The target is bacterial general stress protein 14.

Target sequence: MANILIVSAHPRLEVDSVANKTIVEELSKLLPNAEVDRLDELYPDYVIDVSGEQAKLRNADVIVLQYPLWWYGWPALLQKWVEDVFVRGFSHGSTGNALRGKKLVVSVTTGAPEAYYGADSVDINALLTPVTATCSLTGMEYVGALCLYGVSYANRSDEALLADMVSRSRDHAGRVAELVAHL

Starting minibinder: SAWGANDGEPADVPVTPEQLEAVRRRLEETTRQVDALRERLGDDAPIEAHELLKLLQKMRVAFREHGKNARVLISLLSALAWIEQWLEEQQ

In silico complex, binder last:
């Protein structure tokens, strides 16, 4: 059975997230043997336990990055984690093969609806290029991205929109779990 | 479709004429507010204003073609709330 690491990178998951919180909770239920790496709980001060995170990564066969798309990229907490953890001699360089052959799945949420990201607008695939470049450098297999669109925290004050967002977040987690289970 | 029209499942709750009219009004008002912001600020308008006007046009088309589909209507309401929050942040 593949060892799964779910990296939750929303910096305020419990207080400022509906979609990411729902997805992480549902993934924990659907993949009970996965290790859930709640970066916001572990590193509220952005001081990363590098050796600890590297140990989690060494153990993993499949890595799921769970995050909201902020400013056309991943949150600062995820960037800090990558910068501190993915060092020469671990993730890359002539002796850095710890990530080689591991499978990476992106599970990303957006506030904007899907229609915002058309070919005549902002291209979502172009926004994921830094992830695929990171996979190329580190020797990880980029499996792909599953995107959940239009799940803005702004919608939490309307009961119908909130219920829809929760329902769609659970369905999304189901799609992520199904993808990961067949890797 | 991007708006869910091809999901093929009926809505659990009927779409009323009052609900349709409310969405139509919000689409028109939100479009006016984004366009007014763009015109007032000219070259200083946030880049998002142009993208949002393109999105709002797609939303008006989706509403015209599929507005009686409850899945599409919910998606439009979600997008409207997101744009309206953006407008508030421009105050």
């Amino acid at each position: 059975m593949a060892n799964i690491l779910i990296v939750s990178a929303h910096p305020r998951l419990e207080v400022d997230s509906v979609a990411n919180k729902t997805i992480v909770e549902e993934l924990s239920k659907l993949l009970p043997n996965a290790e859930v790496d709640r970066l916001d709980e572990l590193y509220p001060d952005y001081v990363i336990d590098v050796s600890g995170e590297q140990a989690k990564l060494r153990n993993a066969d499949v890595i799921v990055l769970q995050y909201p798309l902020w400013w056309y990229g991943w949150p600062a907490l995820l960037q800090k984690w990558v910068e501190d953890v993915f060092v020469r001699g671990f993730s890359h360089g002539s002796t850095g093969n710890a990530l080689r052959g591991k499978k990476l799945v992106v599970s990303v949420t957006t506030g904007a609806p899907e229609a915002y990201y058309g070919a005549d607008s902002v291209d979502i695939n172009a926004l994921l290029t830094p992830v695929t470049a990171t996979c190329s450098l580190t020797g990880m297999e980029y499996v792909g991205a599953l995107c959940l669109y239009g799940v803005s925290y702004a919608n939490r004050s309307d009961e119908a929109l909130l219920a829809d967002m929760v329902s769609r977040s659970r369905d999304h987690a189901g799609r992520v779990a199904e993808l990961v289970a067949h890797l | 479709s991007a708006w869910g029209a091809n999901d093929g499942e009926p809505a659990d709750v009927p779409v009323t004429p009052e609900q349709l009219e409310a969405v139509r009004r919000r689409l028109e008002e939100t479009t006016r507010q984004v366009d007014a912001l763009r015109e007032r600020l000219g070259d200083d308008a946030p880049i998002e204003a142009h993208e949002l006007l393109k999105l709002l046009q797609k939303m008006r088309v989706a509403f015209r073609e599929h507005g009686k589909n409850a899945r599409v209507l919910i998606s439009l309401l979600s997008a409207l709330a997101w744009i309206e929050q953006w407008l508030e942040e421009q105050q």

All structures and binding effects here are computed rather than measured, so they may be mistaken.

The first round makes W82F/Q85N in the binder's third helix. Trp82 lies against the target's Gly111, Ala112, Pro113, Tyr116 and Ser152, while Gln85 rests on target Ala154. The prediction is that this is probably a worse binder, so the starting design stays. The variant cannot be placed reliably on the target. Shrinking both side chains may loosen the fit, but neither edit can be blamed individually.

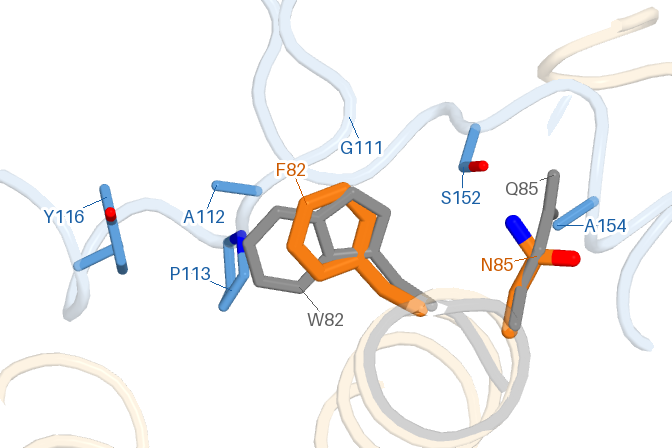
W82F/Q85N overlaid on the earlier pose near Pro113, Tyr116 and Ala154, with old side chains gray, new ones orange and target residues blue. The close-ups each come from a single predicted structure, whose polar contacts are dashed; some don't hold up in repeat predictions, and the text doesn't count them.

Next comes L77R, also in helix 3, where the leucine only grazes target Leu161. Predicted binding far surpasses that of the start, and the edit is carried forward. Arg77 forms a salt bridge with target Asp158, and binder Ala81 settles against target Ala154. The long, positive side chain likely earns its place by pairing with an acid that leucine cannot use.

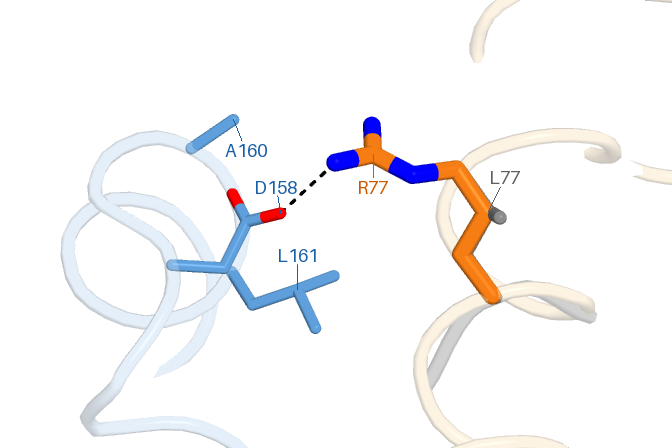
L77R beside target Asp158, Ala160 and Leu161.

Round three tries E51H/Q85E. Binder Glu51, in helix 2, leans on target Tyr116 and Ser121, and binder Gln85 now just brushes target Tyr153 and Ala154. Modelled binding holds steady, and neither edit is kept. His51 has the same partners as the glutamate, and Glu85 rests on Ala154, so the new residues seem to do much the same jobs.

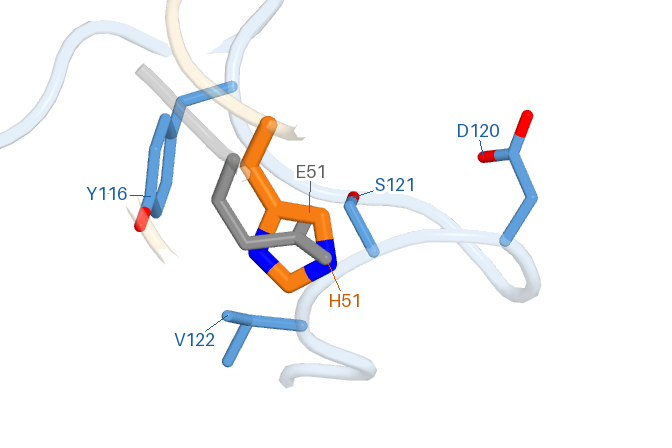
E51H among target Tyr116, Asp120, Ser121 and Val122.

K58F replaces a helix 2 lysine that hydrogen bonds to the backbone of target Ala115. The computed verdict is a much worse binder than the best design so far. No dependable bound structure emerges, but a phenyl ring cannot donate that hydrogen bond, and its bulk may also fit poorly.

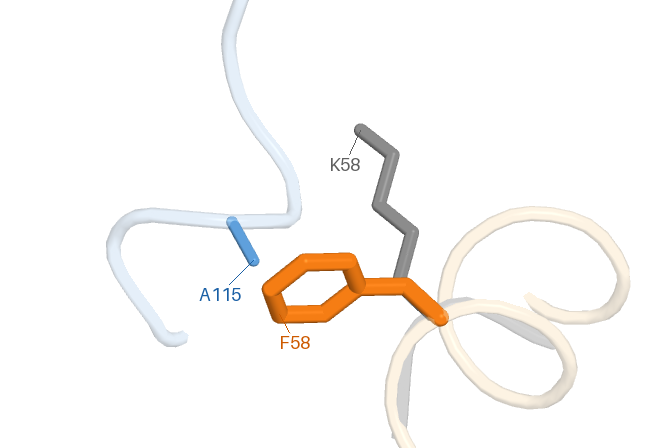
K58F overlaid on the earlier pose, next to target Ala115.

Round five makes K54H/K58Y. These helix 2 lysines hydrogen bond to the target backbone, Lys54 at Asp120 and Lys58 at Ala115. The variant's predicted binding trails that of the best design so far. Neither new residue keeps a lasting contact, although binder Glu48 picks up target Trp71. Histidine and tyrosine can both donate hydrogen bonds, so the missing ingredient may be lysine's flexible reach or its charge.

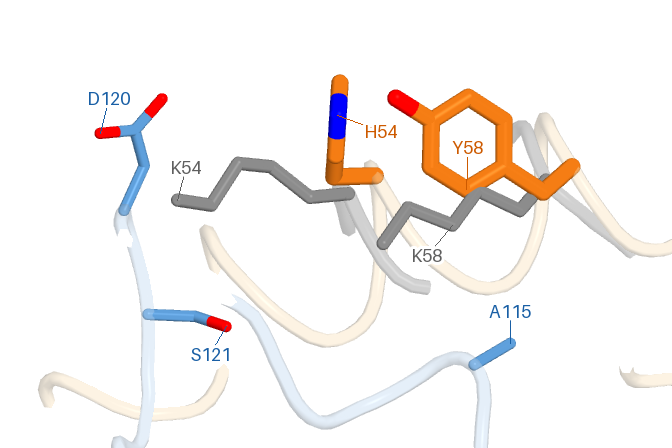
K54H/K58Y with target Ala115, Asp120 and Ser121.

Round six tries D7S in the binder's N-terminal loop, where Asp7 has no stable partner on the target. Binding stays about level in the model, and the edit is set aside. The serine finds no partner either, which probably explains the indifference.

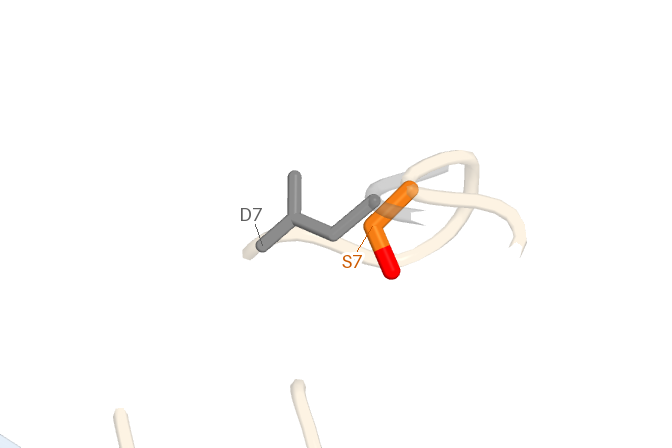
D7S, with no target residue near enough to draw.

R77K/W82S changes two residues in helix 3. Arg77 holds the salt bridge to target Asp158, and Trp82 covers target Gly111, Ala112, Pro113 and Tyr116. This variant is predicted to be a far worse binder, and its position on the target is uncertain. Serine gives up a broad aromatic surface, while lysine keeps the charge but has less reach than arginine. Either change, or both, could be responsible.

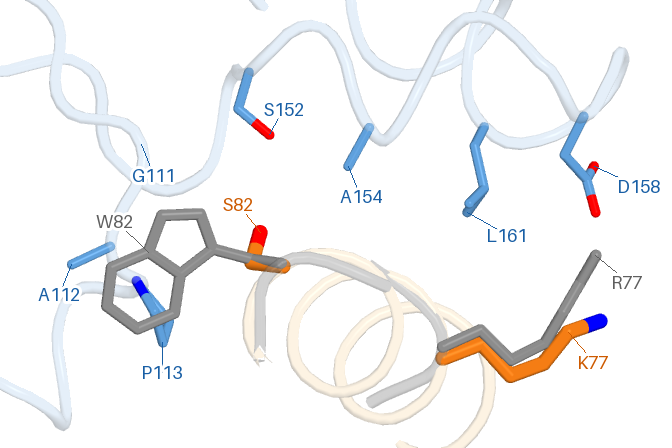
R77K/W82S overlaid on the earlier pose, near target Pro113, Ser152 and Asp158.

L52M swaps a helix 2 leucine that sits against target Tyr116. Expected binding resembles that of the best design so far, and leucine stays. The methionine makes no consistent contact with the target, suggesting that this particular touch on the tyrosine contributes little.

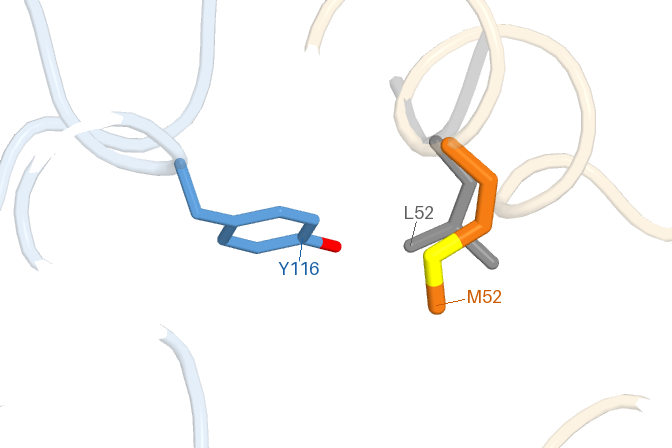
L52M beside target Tyr116.

Round nine tries Q85E alone, at the helix 3 glutamine that skims target Tyr153 and Ala154. Modelled binding is essentially unchanged, so glutamine remains. Glu85 lies against Ala154, as in round three. With no salt bridge formed, the added charge appears to be tolerated without being useful.

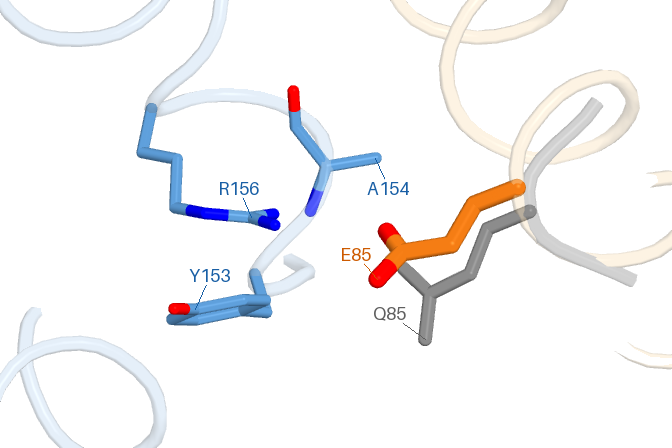
Q85E near target Tyr153, Ala154 and Arg156.

D7S/E9V removes two acids from the binder's N-terminal loop, neither in steady contact with the target. The prediction points to a better binder, and both edits join L77R. The loop now engages a target helix. Ser7 and the backbone of Gly8 hydrogen bond to target Asp164, Val9 grazes it, and Asn6 rests on target Arg168. Binder Arg71 gives up its salt bridge with Asp164 but also escapes the like charge of Arg168, and binder Trp82 adds a contact with target Ser152.

Shedding negative charge plausibly lets the loop approach the target's aspartate. Since D7S alone is neutral, E9V appears necessary for the gain, though it may need the serine alongside it.

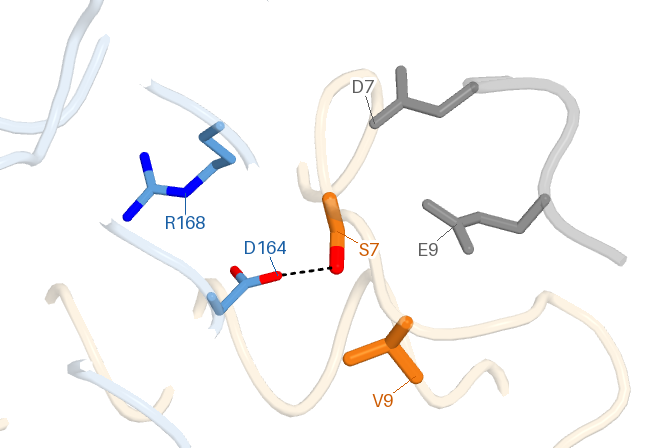
D7S/E9V near target Asp164 and Arg168, with the old binder overlaid on the new pose.

E51R reverses a charge in helix 2, where Glu51 touches target Tyr116 and hydrogen bonds to target Ser121. Predicted binding surpasses that of the best design so far, and the edit is kept. Arg51 stretches across target Tyr116 and Val122, while binder Glu48 now presses on Tyr116 and hydrogen bonds to it. No salt bridge to the target appears, so the benefit likely comes from arginine's long side chain and a better placed neighbour.

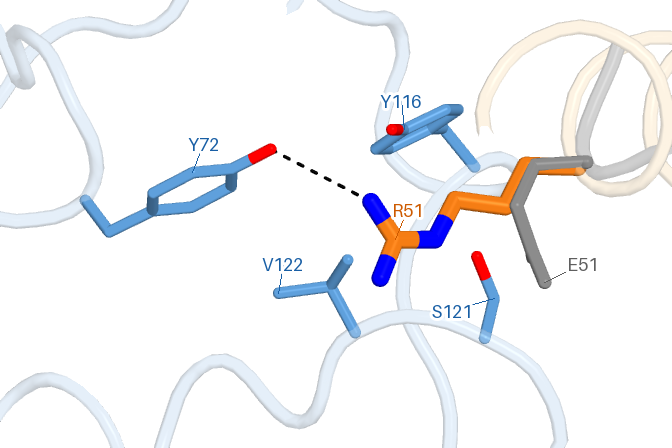
E51R among target Tyr72, Tyr116, Ser121 and Val122.

Round twelve tries R77P, replacing the helix 3 arginine paired with target Asp158. Binding drops steeply in the model. Proline touches target Leu161, but the salt bridge is gone. Binder residues 6 to 8 also release target Asp164 and Arg168, and binder Arg71 returns to that pair. Beyond removing the charge, proline probably distorts the helix, since it lacks a backbone amide hydrogen.

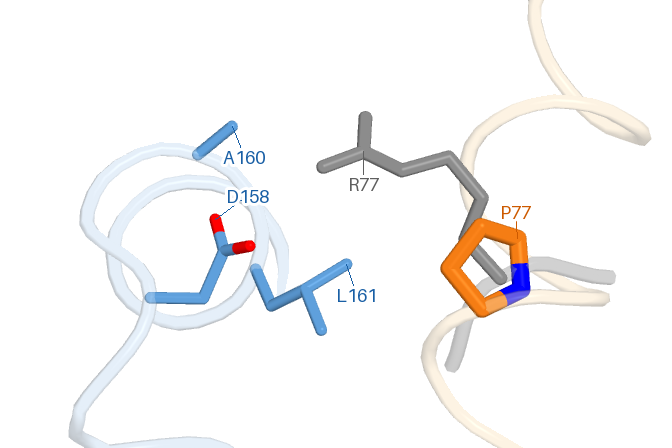
R77P beside target Asp158, Ala160 and Leu161.

A2G trims an alanine near the binder's N-terminus that only just reaches target Glu114. It is predicted to be a neutral change and is not adopted. Glycine makes the same glancing contact, so the methyl group seems dispensable.

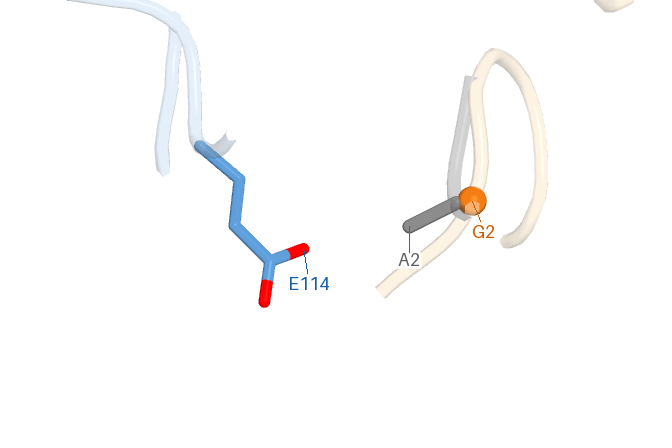
A2G next to target Glu114.

R51V puts a short, branched residue in place of the helix 2 arginine spanning target Tyr116 and Val122. Computed binding falls far behind that of the best design so far. Valine still meets Tyr116 but misses Val122. Binder Glu48 loses its hold on the tyrosine, and binder Lys58 no longer nestles against target Ala115. Length seems to matter more here than hydrophobicity, and valine's poor fit in helices may add to the cost.

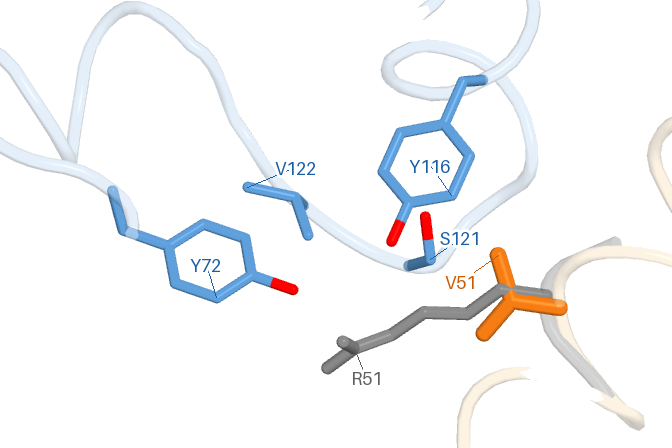
R51V among target Tyr72, Tyr116, Ser121 and Val122.

Round fifteen tries W82F alone, at the helix 3 tryptophan covering target Gly111, Ala112, Pro113, Tyr116 and Ser152. Modelled binding holds about steady, and tryptophan stays. Phenylalanine loses Tyr116 and Ser152 but still covers Gly111 through Pro113, apparently the part that counts. The loss in round one may therefore reflect Q85N, the pairing of the edits, or a starting interface with less to spare.

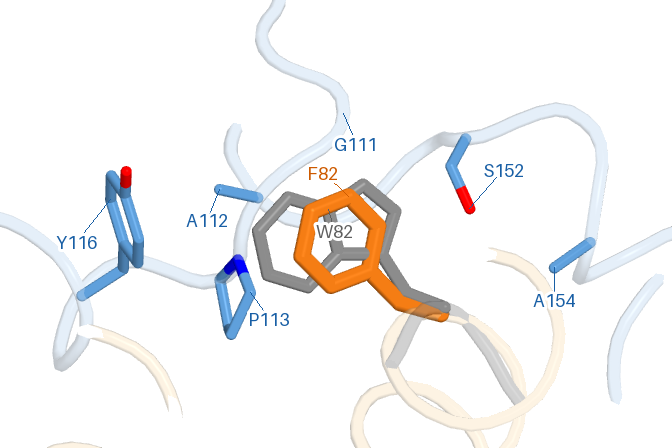
W82F with target Gly111, Ala112, Pro113, Tyr116 and Ser152.

The best design overall carries D7S/E9V/E51R/L77R and is predicted to bind far better than the start, with a confidently modelled interface.

Final sequence: SAWGANSGVPADVPVTPEQLEAVRRRLEETTRQVDALRERLGDDAPIEAHRLLKLLQKMRVAFREHGKNARVLISLRSALAWIEQWLEEQQ

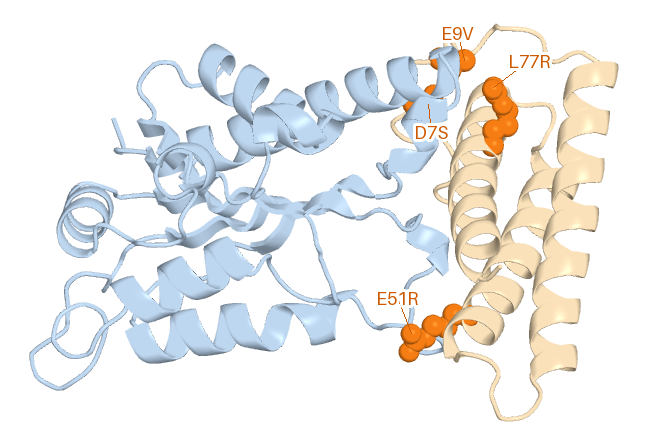
The final complex, with the target pale blue, the binder pale orange and the side chains that differ from the start as orange spheres.

Against this target, the predictions favor long, positive side chains at several binder positions: arginine at 77 to pair with target Asp158, arginine at 51 to span target Tyr116 and Val122, and lysine at 58, perhaps also at 54, to reach the target backbone. They favor an aromatic ring at binder position 82 over target Gly111 to Pro113, where phenylalanine does about as well as tryptophan in the final design. They also favor uncharged residues at both 7 and 9, with the binder's loop lying against target Asp164.

Binder positions 2, 52 and 85 tolerate glycine, methionine and glutamate, respectively. The choices to avoid are proline at 77, valine at 51, an aromatic ring at 58, and the combination of lysine at 77 with serine at 82.